A serine at the start of a helix, flanked by an aspartate and a leucine, is the landmark of this site on the acyl carrier protein of Pelodictyon phaeoclathratiforme. In this protein family it carries the phosphopantetheine arm.

Target: MTAAEIKDKVYDIIVSKMGVNRDQIKMESKFSDDLGADSLDTVELIMELESEFGVQIPDEDAEKIGTVQQAIDYIVNKK

Starting antibody Fv: VH: EVTLKESGPALVKPTQTLTLTCTFSGFSLDSFRFGGGWIRQPPGKALEWLANIAGRDEKRYNPSLKNRLTISKDTSKNQVVLTMTNMDPVDTATYYCARAIGSRFDVWGQGTMVTVSS VL: DIQMTQSPSSLSASVGDRVTITCLASEDIYKRLAWYQQKPGKAPKLLIYAADNLESGVPSRFSGSGSGTDYTLTISSLQPEDFATYYCQQKWGSTWTFGGGTKVEIK

Backbone model:
């Protein structure tokens, strides 16, 4: 799976879990500040990333994922 | 197997404080992913959300009841506790606890009936 | 505070019928909606989360749909064990509001 394919799937998950329009999403977007996510939304995002990409994201790492770029980079680095 | 059990008094007098405890088995509440919540249902009526505590102790309360409710979590006992002050006969209901995973209640206790009467 | 209007409040149906239940939110809830099934004397059971995601172990005859303010639970072919009360719950605002419930009865 290419980085571009991972980016597309991550964008789809963000649209689905956070209820934003796809065109609101930028690589530098902060989940809380820019996309309106709270801690519960972040838990749901992390769980969907794990399910979609077949990875495990330890709590320590999950708490460091604060931007769209960071989520994509984490998945790319695990693949 | 994940199970939840509510415990507390079945009868409370008006103005008294209700304390309900939910004990979780089969998983640990010491997690950012799992929290707990409380929901009540008066006889023959709809479900009413009361309070939620997230895995990192973020708390939410039904705003119509916020001054009467306190929710807390004791991870060493694997328990979530609800306190509701100034009970009134209209608060007579079945009280459920539920496990919260993110924004969903995926496992529920059997419920405990609390009657508020003189 | 977000109001949830659930309709109908009750319906009668036969085994094999297609059943549709609706919830209308007072404002956009961005698909942050769950559906629960409750049988008499039992705790509610989660069916659908995030408007259209089926909970593990729930039969595929249950489905959810909708966006914005309008949401629907569909049972494609009603079974005897599906006679129950169904609740929606919104999870977007600072409160998590339940709908008034829909009782599905045997015809």
């Amino acid at each position: 799976m290419t980085a571009a394919e991972i980016k597309d799937k991550v964008y789809d998950i963000i649209v689905s879990k956070m209820g934003v329009n796809r065109d609101q999403i930028k690589m530098e977007s902060k989940f809380s500040d820019d996309l309106g996510a709270d801690s519960l939304d972040t838990v749901e995002l992390i769980m969907e990333l794990e399910s979609e990409f077949g990875v495990q994201i330890p709590d320590e790492d999950a708490e460091k994922i604060g931007t769209v770029q960071q989520a994509i980079d984490y998945i790319v680095n695990k693949k | 197997e994940v199970t939840l059990k509510e415990s507390g008094p079945a009868l409370v007098k008006p103005t008294q404080t209700l304390t309900l405890t939910c004990t979780f088995s089969g998983f640990s509440l010491d997690s950012f992913r799992f929290g707990g919540g409380w929901i009540r249902q008066p006889p023959g009526k709809a479900l009413e959300w009361l309070a939620n505590i997230a895995g990192r102790d973020e708390k939410r309360y039904n705003p119509s009841l916020k001054n009467r409710l306190t929710i807390s979590k004791d991870t060493s006992k694997n328990q979530v506790v609800l306190t509701m002050t100034n009970m009134d006969p209209v608060d007579t209901a079945t009280y459920y606890c539920a496990r919260a995973i993110g924004s969903r209640f995926d496992v529920w206790g059997q419920g405990t009936m609390v009657t508020v009467s003189s | 505070d977000i109001q949830m209007t659930q309709s109908p409040s009750s319906l009668s149906a036969s085994v094999g019928d297609r059943v549709t239940i609706t919830c209308l939110a007072s404002e956009d809830i961005y698909k942050r909606l769950a559906w629960y099934q409750q049988k008499p004397g039992k705790a509610p059971k989660l069916l659908i989360y995030a408007a259209d995601n089926l909970e593990s172990g729930v039969p595929s005859r249950f489905s959810g749909s909708g966006s914005g303010t309008d949401y629907t639970l569909t049972i494609s072919s009603l079974q005897p064990e599906d006679f129950a009360t169904y609740y929606c719950q919104q999870k977007w605002g600072s409160t998590w509001t339940f709908g008034g419930g829909t009782k599905v009865e045997i015809k």

Every structure and binding outcome here is computed, and none is measured. Binder residues are prefixed H: (heavy) or L: (light), target residues are unprefixed, and numbering is sequential along each chain. Each mutant is built on, and compared with, the best design so far: the template.

## Mutant 1: H:R33K, H:R56G, H:E58R

H:Arg33 forms salt bridges with Glu50 and Asp59, lies against Val43 and hydrogen-bonds to the Ile57 backbone. H:Arg56 pairs with Glu63, and H:Glu58 grazes Ser39. Together these swaps seem to hurt predicted binding badly. No reliable pose emerges, so the damage cannot be traced to any one.

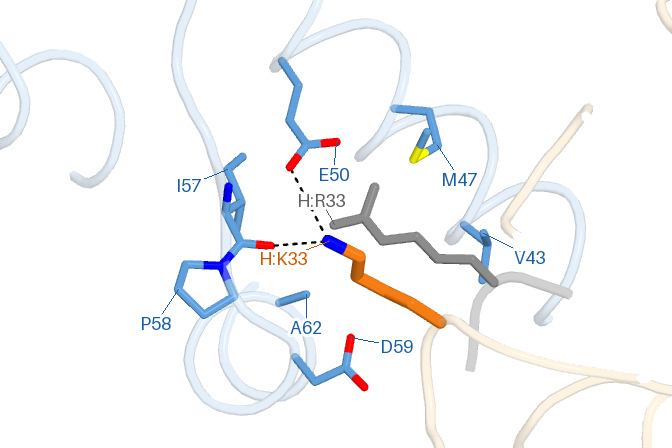
H:R33K near Glu50, Ile57 and Asp59, with the old side chain gray, the new one orange and target residues blue. In every panel, a dashed line is a polar contact in that particular model; only those that persist from model to model count as bonds in the text.

## Mutant 2: H:F32H

H:Phe32, in CDR-H1, rests on Val43, Asp59 and Ala62. Carrying histidine there, the binder is predicted to bind less well. Its placement is uncertain, but a smaller, polar ring probably suits this partly nonpolar patch poorly.

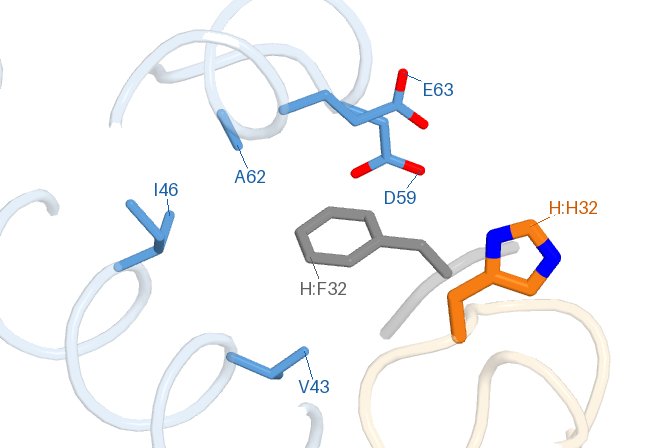
H:F32H beside Val43, Asp59 and Ala62.

## Mutant 3: H:G102A

H:Gly102, in CDR-H3, only brushes Leu40, Val43 and Glu44. The alanine variant is predicted to bind more tightly and becomes the template. Alanine packs against Glu44; elsewhere, H:Glu58 settles onto Ser39 and L:Arg32 loses its packing with Met18. The methyl likely fills a small gap and may steady the loop.

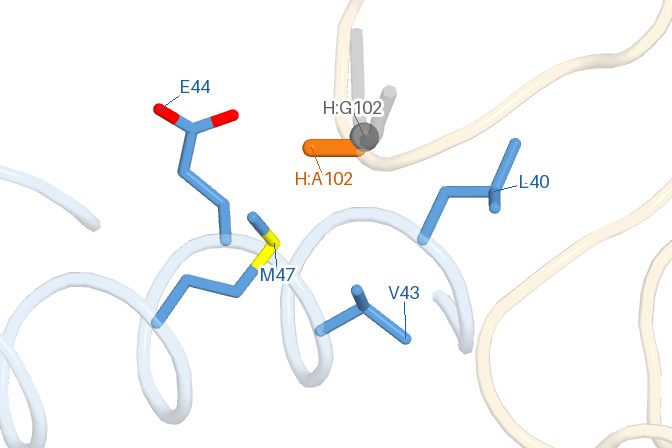
H:G102A facing Leu40, Val43 and Glu44.

## Mutant 4: H:E58L

H:Glu58, in CDR-H2, now hydrogen-bonds to the side chain and backbone of Ser39, while lying against the like-charged Asp38. Swapping in leucine impairs modelled binding. Leucine touches Asp38 and H:Arg60 gains a salt bridge to it, but the Ser39 bonds disappear. They seem worth more than relief from charge repulsion.

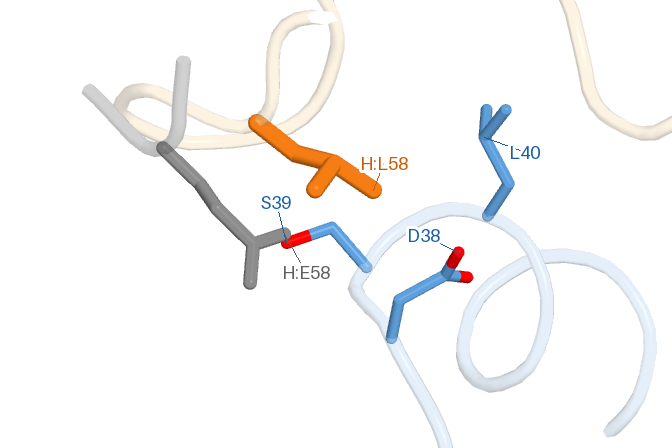
H:E58L beside Asp38, Ser39 and Leu40.

## Mutant 5: H:N52Q, H:R56E, H:I101V

H:Asn52 just reaches Leu40, H:Arg56 pairs with Glu63, and H:Ile101 leans on Met47. The combination appears to help predicted binding, and all three swaps enter the template. H:Gln52 packs against Leu40, H:Val101 still meets Met47, and the H:Gly55 backbone gains a hydrogen bond to Ser39. H:Glu56 makes no lasting contact. A closer fit around Ser39 and Leu40 may outweigh the lost salt bridge, though no single swap can take the credit.

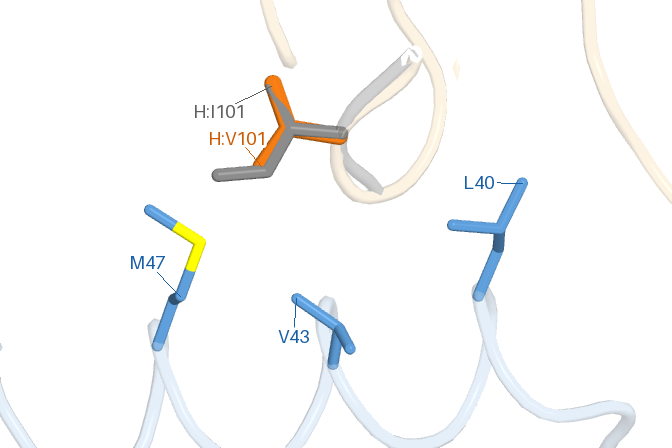
H:I101V near Leu40, Val43 and Met47.

## Mutant 6: H:R33Q, H:E58L, H:R60N

H:Arg33 bridges Glu50 and Asp59, H:Glu58 holds Ser39, and H:Arg60 only skims Asp38. With these swaps, the binder falls far below the template in computed binding. There is no dependable pose to inspect, although giving up salt bridges and hydrogen bonds together is a plausible cause.

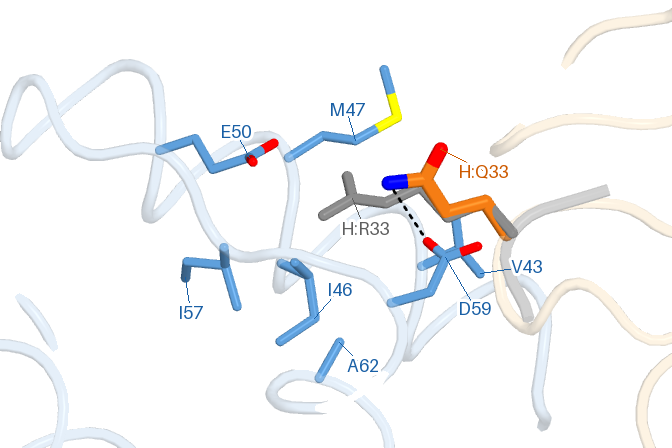
H:R33Q near Val43, Glu50 and Asp59.

## Mutant 7: H:F32L

The H:Phe32 ring now spans Val43, Asp59, Ala62 and Glu63. The leucine variant is expected to bind less tightly than the template. It keeps only Glu63, suggesting that hydrophobicity without the ring's reach is not enough.

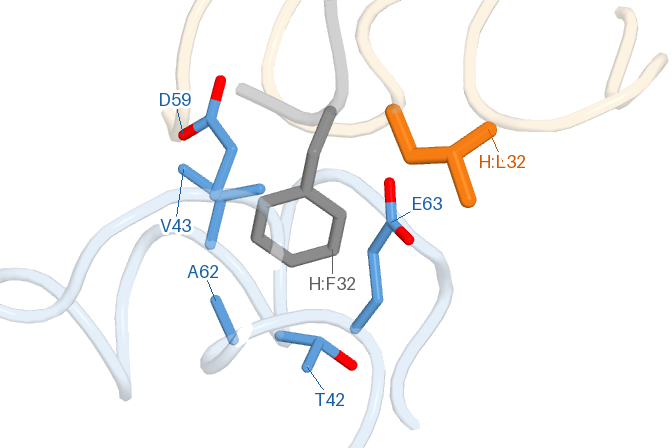
H:F32L among Val43, Asp59, Ala62 and Glu63.

## Mutant 8: L:G93R

L:Gly93, in CDR-L3, makes glancing contact with Asp38. Swapped into the template, arginine boosts predicted binding and is kept. It hydrogen-bonds to the backbones of Met18, Leu35 and Gly36, rests on Gly36 and forms a salt bridge with Asp41. L:Arg32 also gains packing with Lys17, and L:Lys91 with Leu40. A cluster of carbonyls beside a carboxylate is probably a natural home for a guanidinium group.

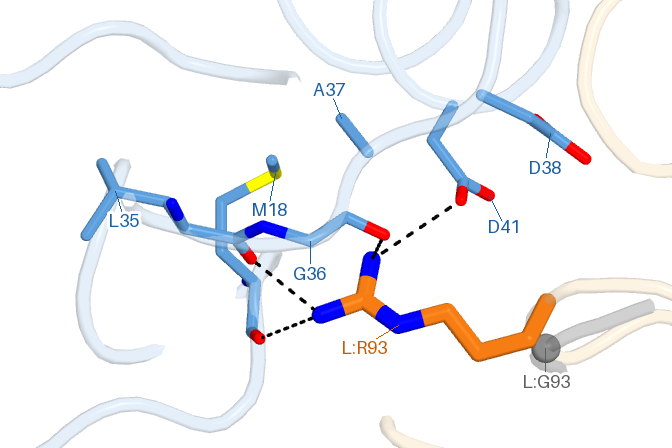
L:G93R with Met18, Leu35, Gly36 and Asp41.

## Mutant 9: H:S31Y, H:A102Y, L:R93Y

H:Ser31 grazes Asp59, H:Ala102 sits against Val43 and Glu44, and L:Arg93 engages Asp41 and the nearby backbone. The three tyrosines look very harmful to predicted binding. H:Tyr31 and L:Tyr93 hardly meet the target. H:Tyr102 reaches Asp41, Glu44 and the Lys17 backbone, but H:Ser103 loses its Glu44 hydrogen bonds and H:Gln52 its Leu40 packing. Crowding in CDR-H3 and loss of the arginine may both contribute.

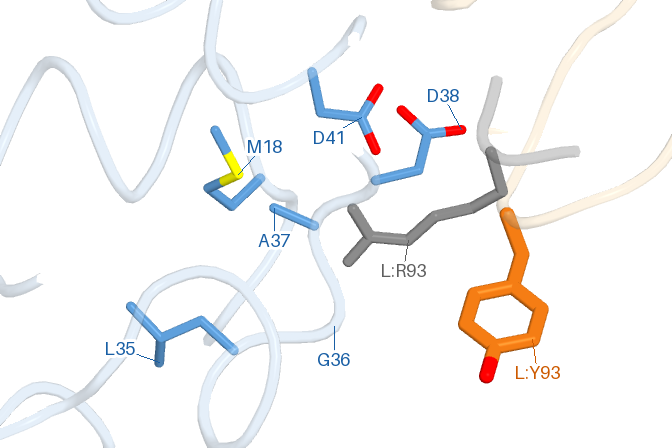
L:R93Y near Gly36, Asp38 and Asp41.

## Mutant 10: H:R33Q

H:Arg33, in CDR-H1, ties together Glu50, Asp59 and the Ile57 backbone while touching Val43. Carrying glutamine instead, the binder is severely impaired in modelled binding. The pose shifts, leaving glutamine against Met47, and the hydrogen bonds from H:Ser103 to Glu44 and from L:Arg32 to Lys17 break. The arginine appears to anchor the whole Fv through an acidic patch that a neutral amide cannot hold.

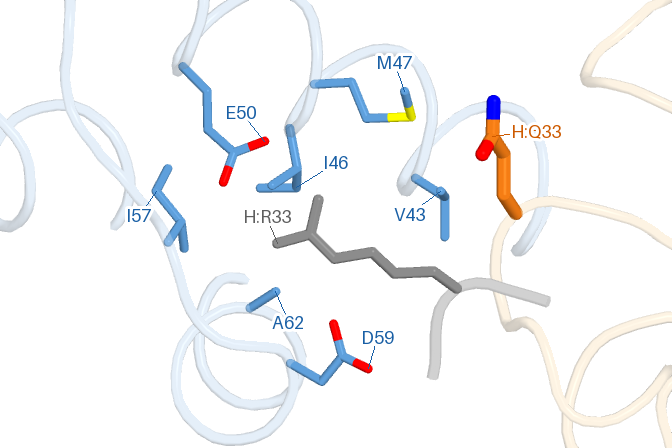
H:R33Q with Met47, Glu50, Ile57 and Asp59.

## Mutant 11: H:A102G, H:S103Q, L:K31R

H:Ala102 contacts Val43 and Glu44, H:Ser103 bonds to Glu44 through both backbone and hydroxyl, and L:Lys31 has no consistent partner. This variant is predicted to bind more weakly than the template. Glycine makes little contact, H:Gln103 bonds to Asp41 and merely touches Glu44, and L:Arg31 stays unengaged. H:Arg104 gains a salt bridge to Glu44, but L:Arg32, L:Lys91 and L:Arg93 each lose some contact. The CDR-H3 swaps are the likelier cause.

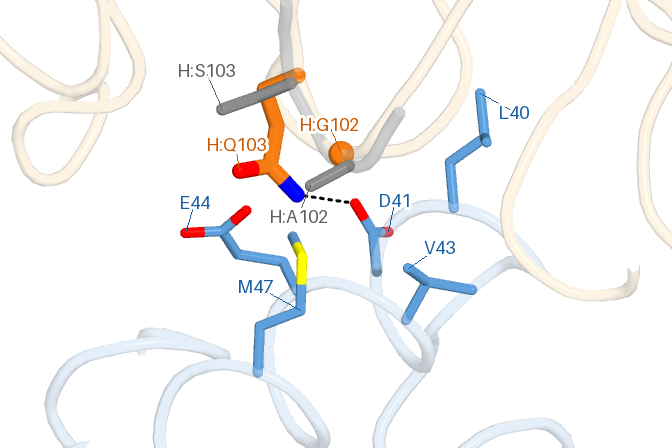
H:A102G and H:S103Q facing Asp41, Val43 and Glu44.

## Mutant 12: H:A102G

H:Ala102 lies against the helix at Val43 and Glu44. Putting glycine back on its own impairs computed binding. That packing fades, and although L:Trp92 gains contact with Asp41, L:Arg93 loses its bonds to Met18, Leu35 and Asp41. The methyl seems to help seat the light chain as well as its own loop.

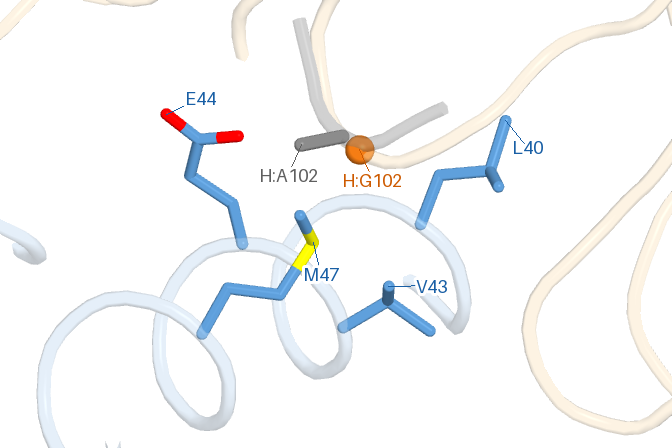
H:A102G opposite Leu40, Val43 and Glu44.

## Mutant 13: H:E58V, H:R104Y, L:W92Y

H:Glu58 bonds to Ser39, H:Arg104 brushes Met47, and L:Trp92 covers Met18 and Gly19. These swaps seem to cost a great deal of predicted binding. Valine lies against Asp38 and Leu40, while both tyrosines make only faint contact. H:Arg60 gains a salt bridge to Asp38, but L:Lys91 loses its own along with its Leu40 packing, and H:Ser103 loses its backbone bond to Glu44. The damage may be shared among the swaps.

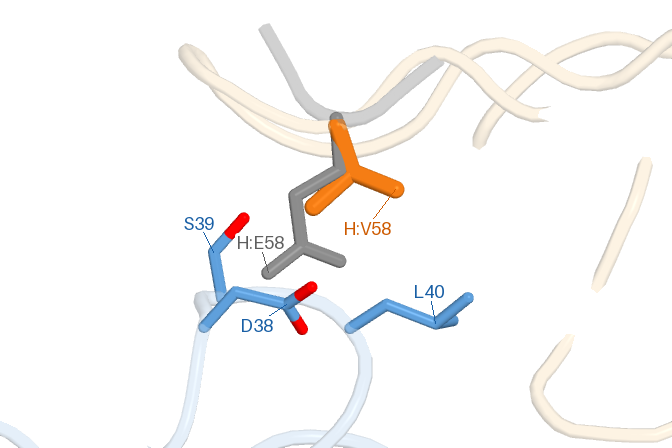
H:E58V near Asp38, Ser39 and Leu40, with the old binder laid onto the new pose.

## Mutant 14: H:E58R

H:Glu58 grips Ser39 next to the negative charge of Asp38. With arginine here, the binder is predicted to be far weaker than the template. Rather than pairing with Asp38, arginine only grazes Ser32, and L:Arg93 loses its bonds to Met18 and Asp41. As with leucine and valine, the likely problem is that the side chain cannot accept hydrogen bonds from Ser39.

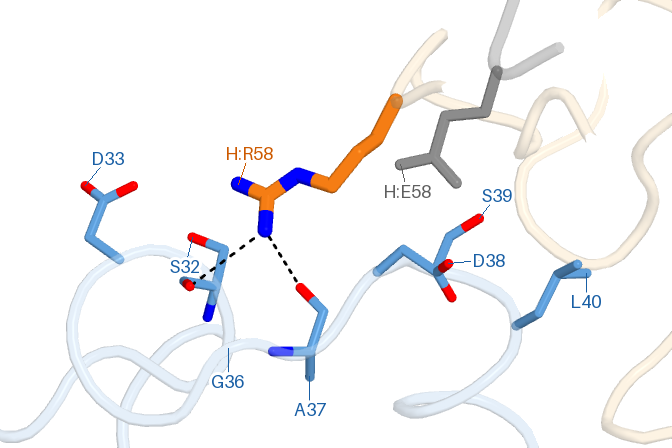
H:E58R with Ser32, Asp38 and Ser39.

## Mutant 15: H:F32M

H:Phe32 covers Val43, Asp59, Ala62 and Glu63. The methionine variant is computed to bind less tightly than the template. It retains Asp59, Ala62 and Glu63 but, like leucine, misses Val43. Taken with the histidine result, this suggests the patch prefers a broad, nonpolar ring.

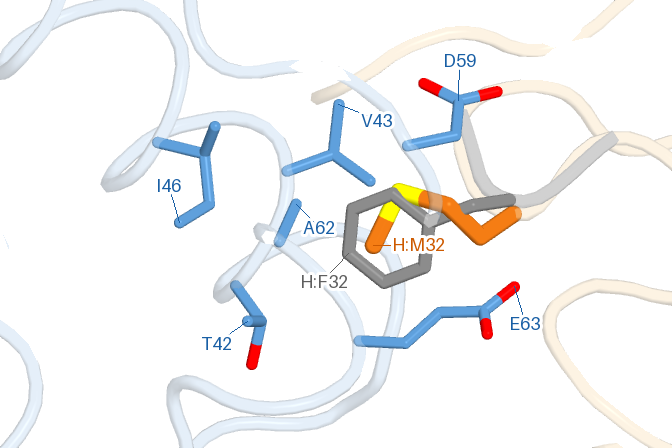
H:F32M beside Val43, Asp59, Ala62 and Glu63.

## What this target wants

The best design is mutant 8, which carries H:N52Q, H:R56E, H:I101V, H:G102A and L:G93R. Its predicted binding is far better than that of the start, and its interface is modelled with confidence.

Best design: VH: EVTLKESGPALVKPTQTLTLTCTFSGFSLDSFRFGGGWIRQPPGKALEWLAQIAGEDEKRYNPSLKNRLTISKDTSKNQVVLTMTNMDPVDTATYYCARAVASRFDVWGQGTMVTVSS VL: DIQMTQSPSSLSASVGDRVTITCLASEDIYKRLAWYQQKPGKAPKLLIYAADNLESGVPSRFSGSGSGTDYTLTISSLQPEDFATYYCQQKWRSTWTFGGGTKVEIK

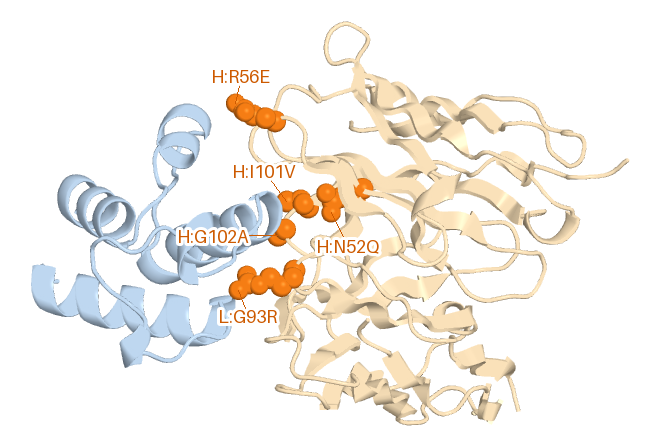
The final complex, with the target pale blue, the binder pale orange and side chains that differ from the start as orange spheres.

The predictions favor arginine where it meets both carboxylates and backbone carbonyls: H:Arg33 at Glu50, Asp59 and Ile57, and L:Arg93 at Asp41, Met18, Leu35 and Gly36. They also favor a nonpolar aromatic ring at H:32, a small methyl side chain at H:102 and a hydrogen-bond acceptor at H:58 for Ser39. In support, H:Ser103 bonds to Glu44, L:Arg32 and L:Lys91 add salt bridges, L:Trp92 covers Met18, and H:Gln52, H:Ala54 and L:Trp96 surround Leu40, though none of these is tested alone.

The predictions argue against neutralizing H:Arg33, trading H:Phe32 for a polar or aliphatic side chain, or leaving glycine at H:102 or L:93. Bulk at H:102 is suspect too, though seen only in combination. Nor do they reward positive charge everywhere on this acidic surface: H:Arg56 disappears in an improved mutant, and H:58 does far better as glutamate than as arginine, even beside Asp38.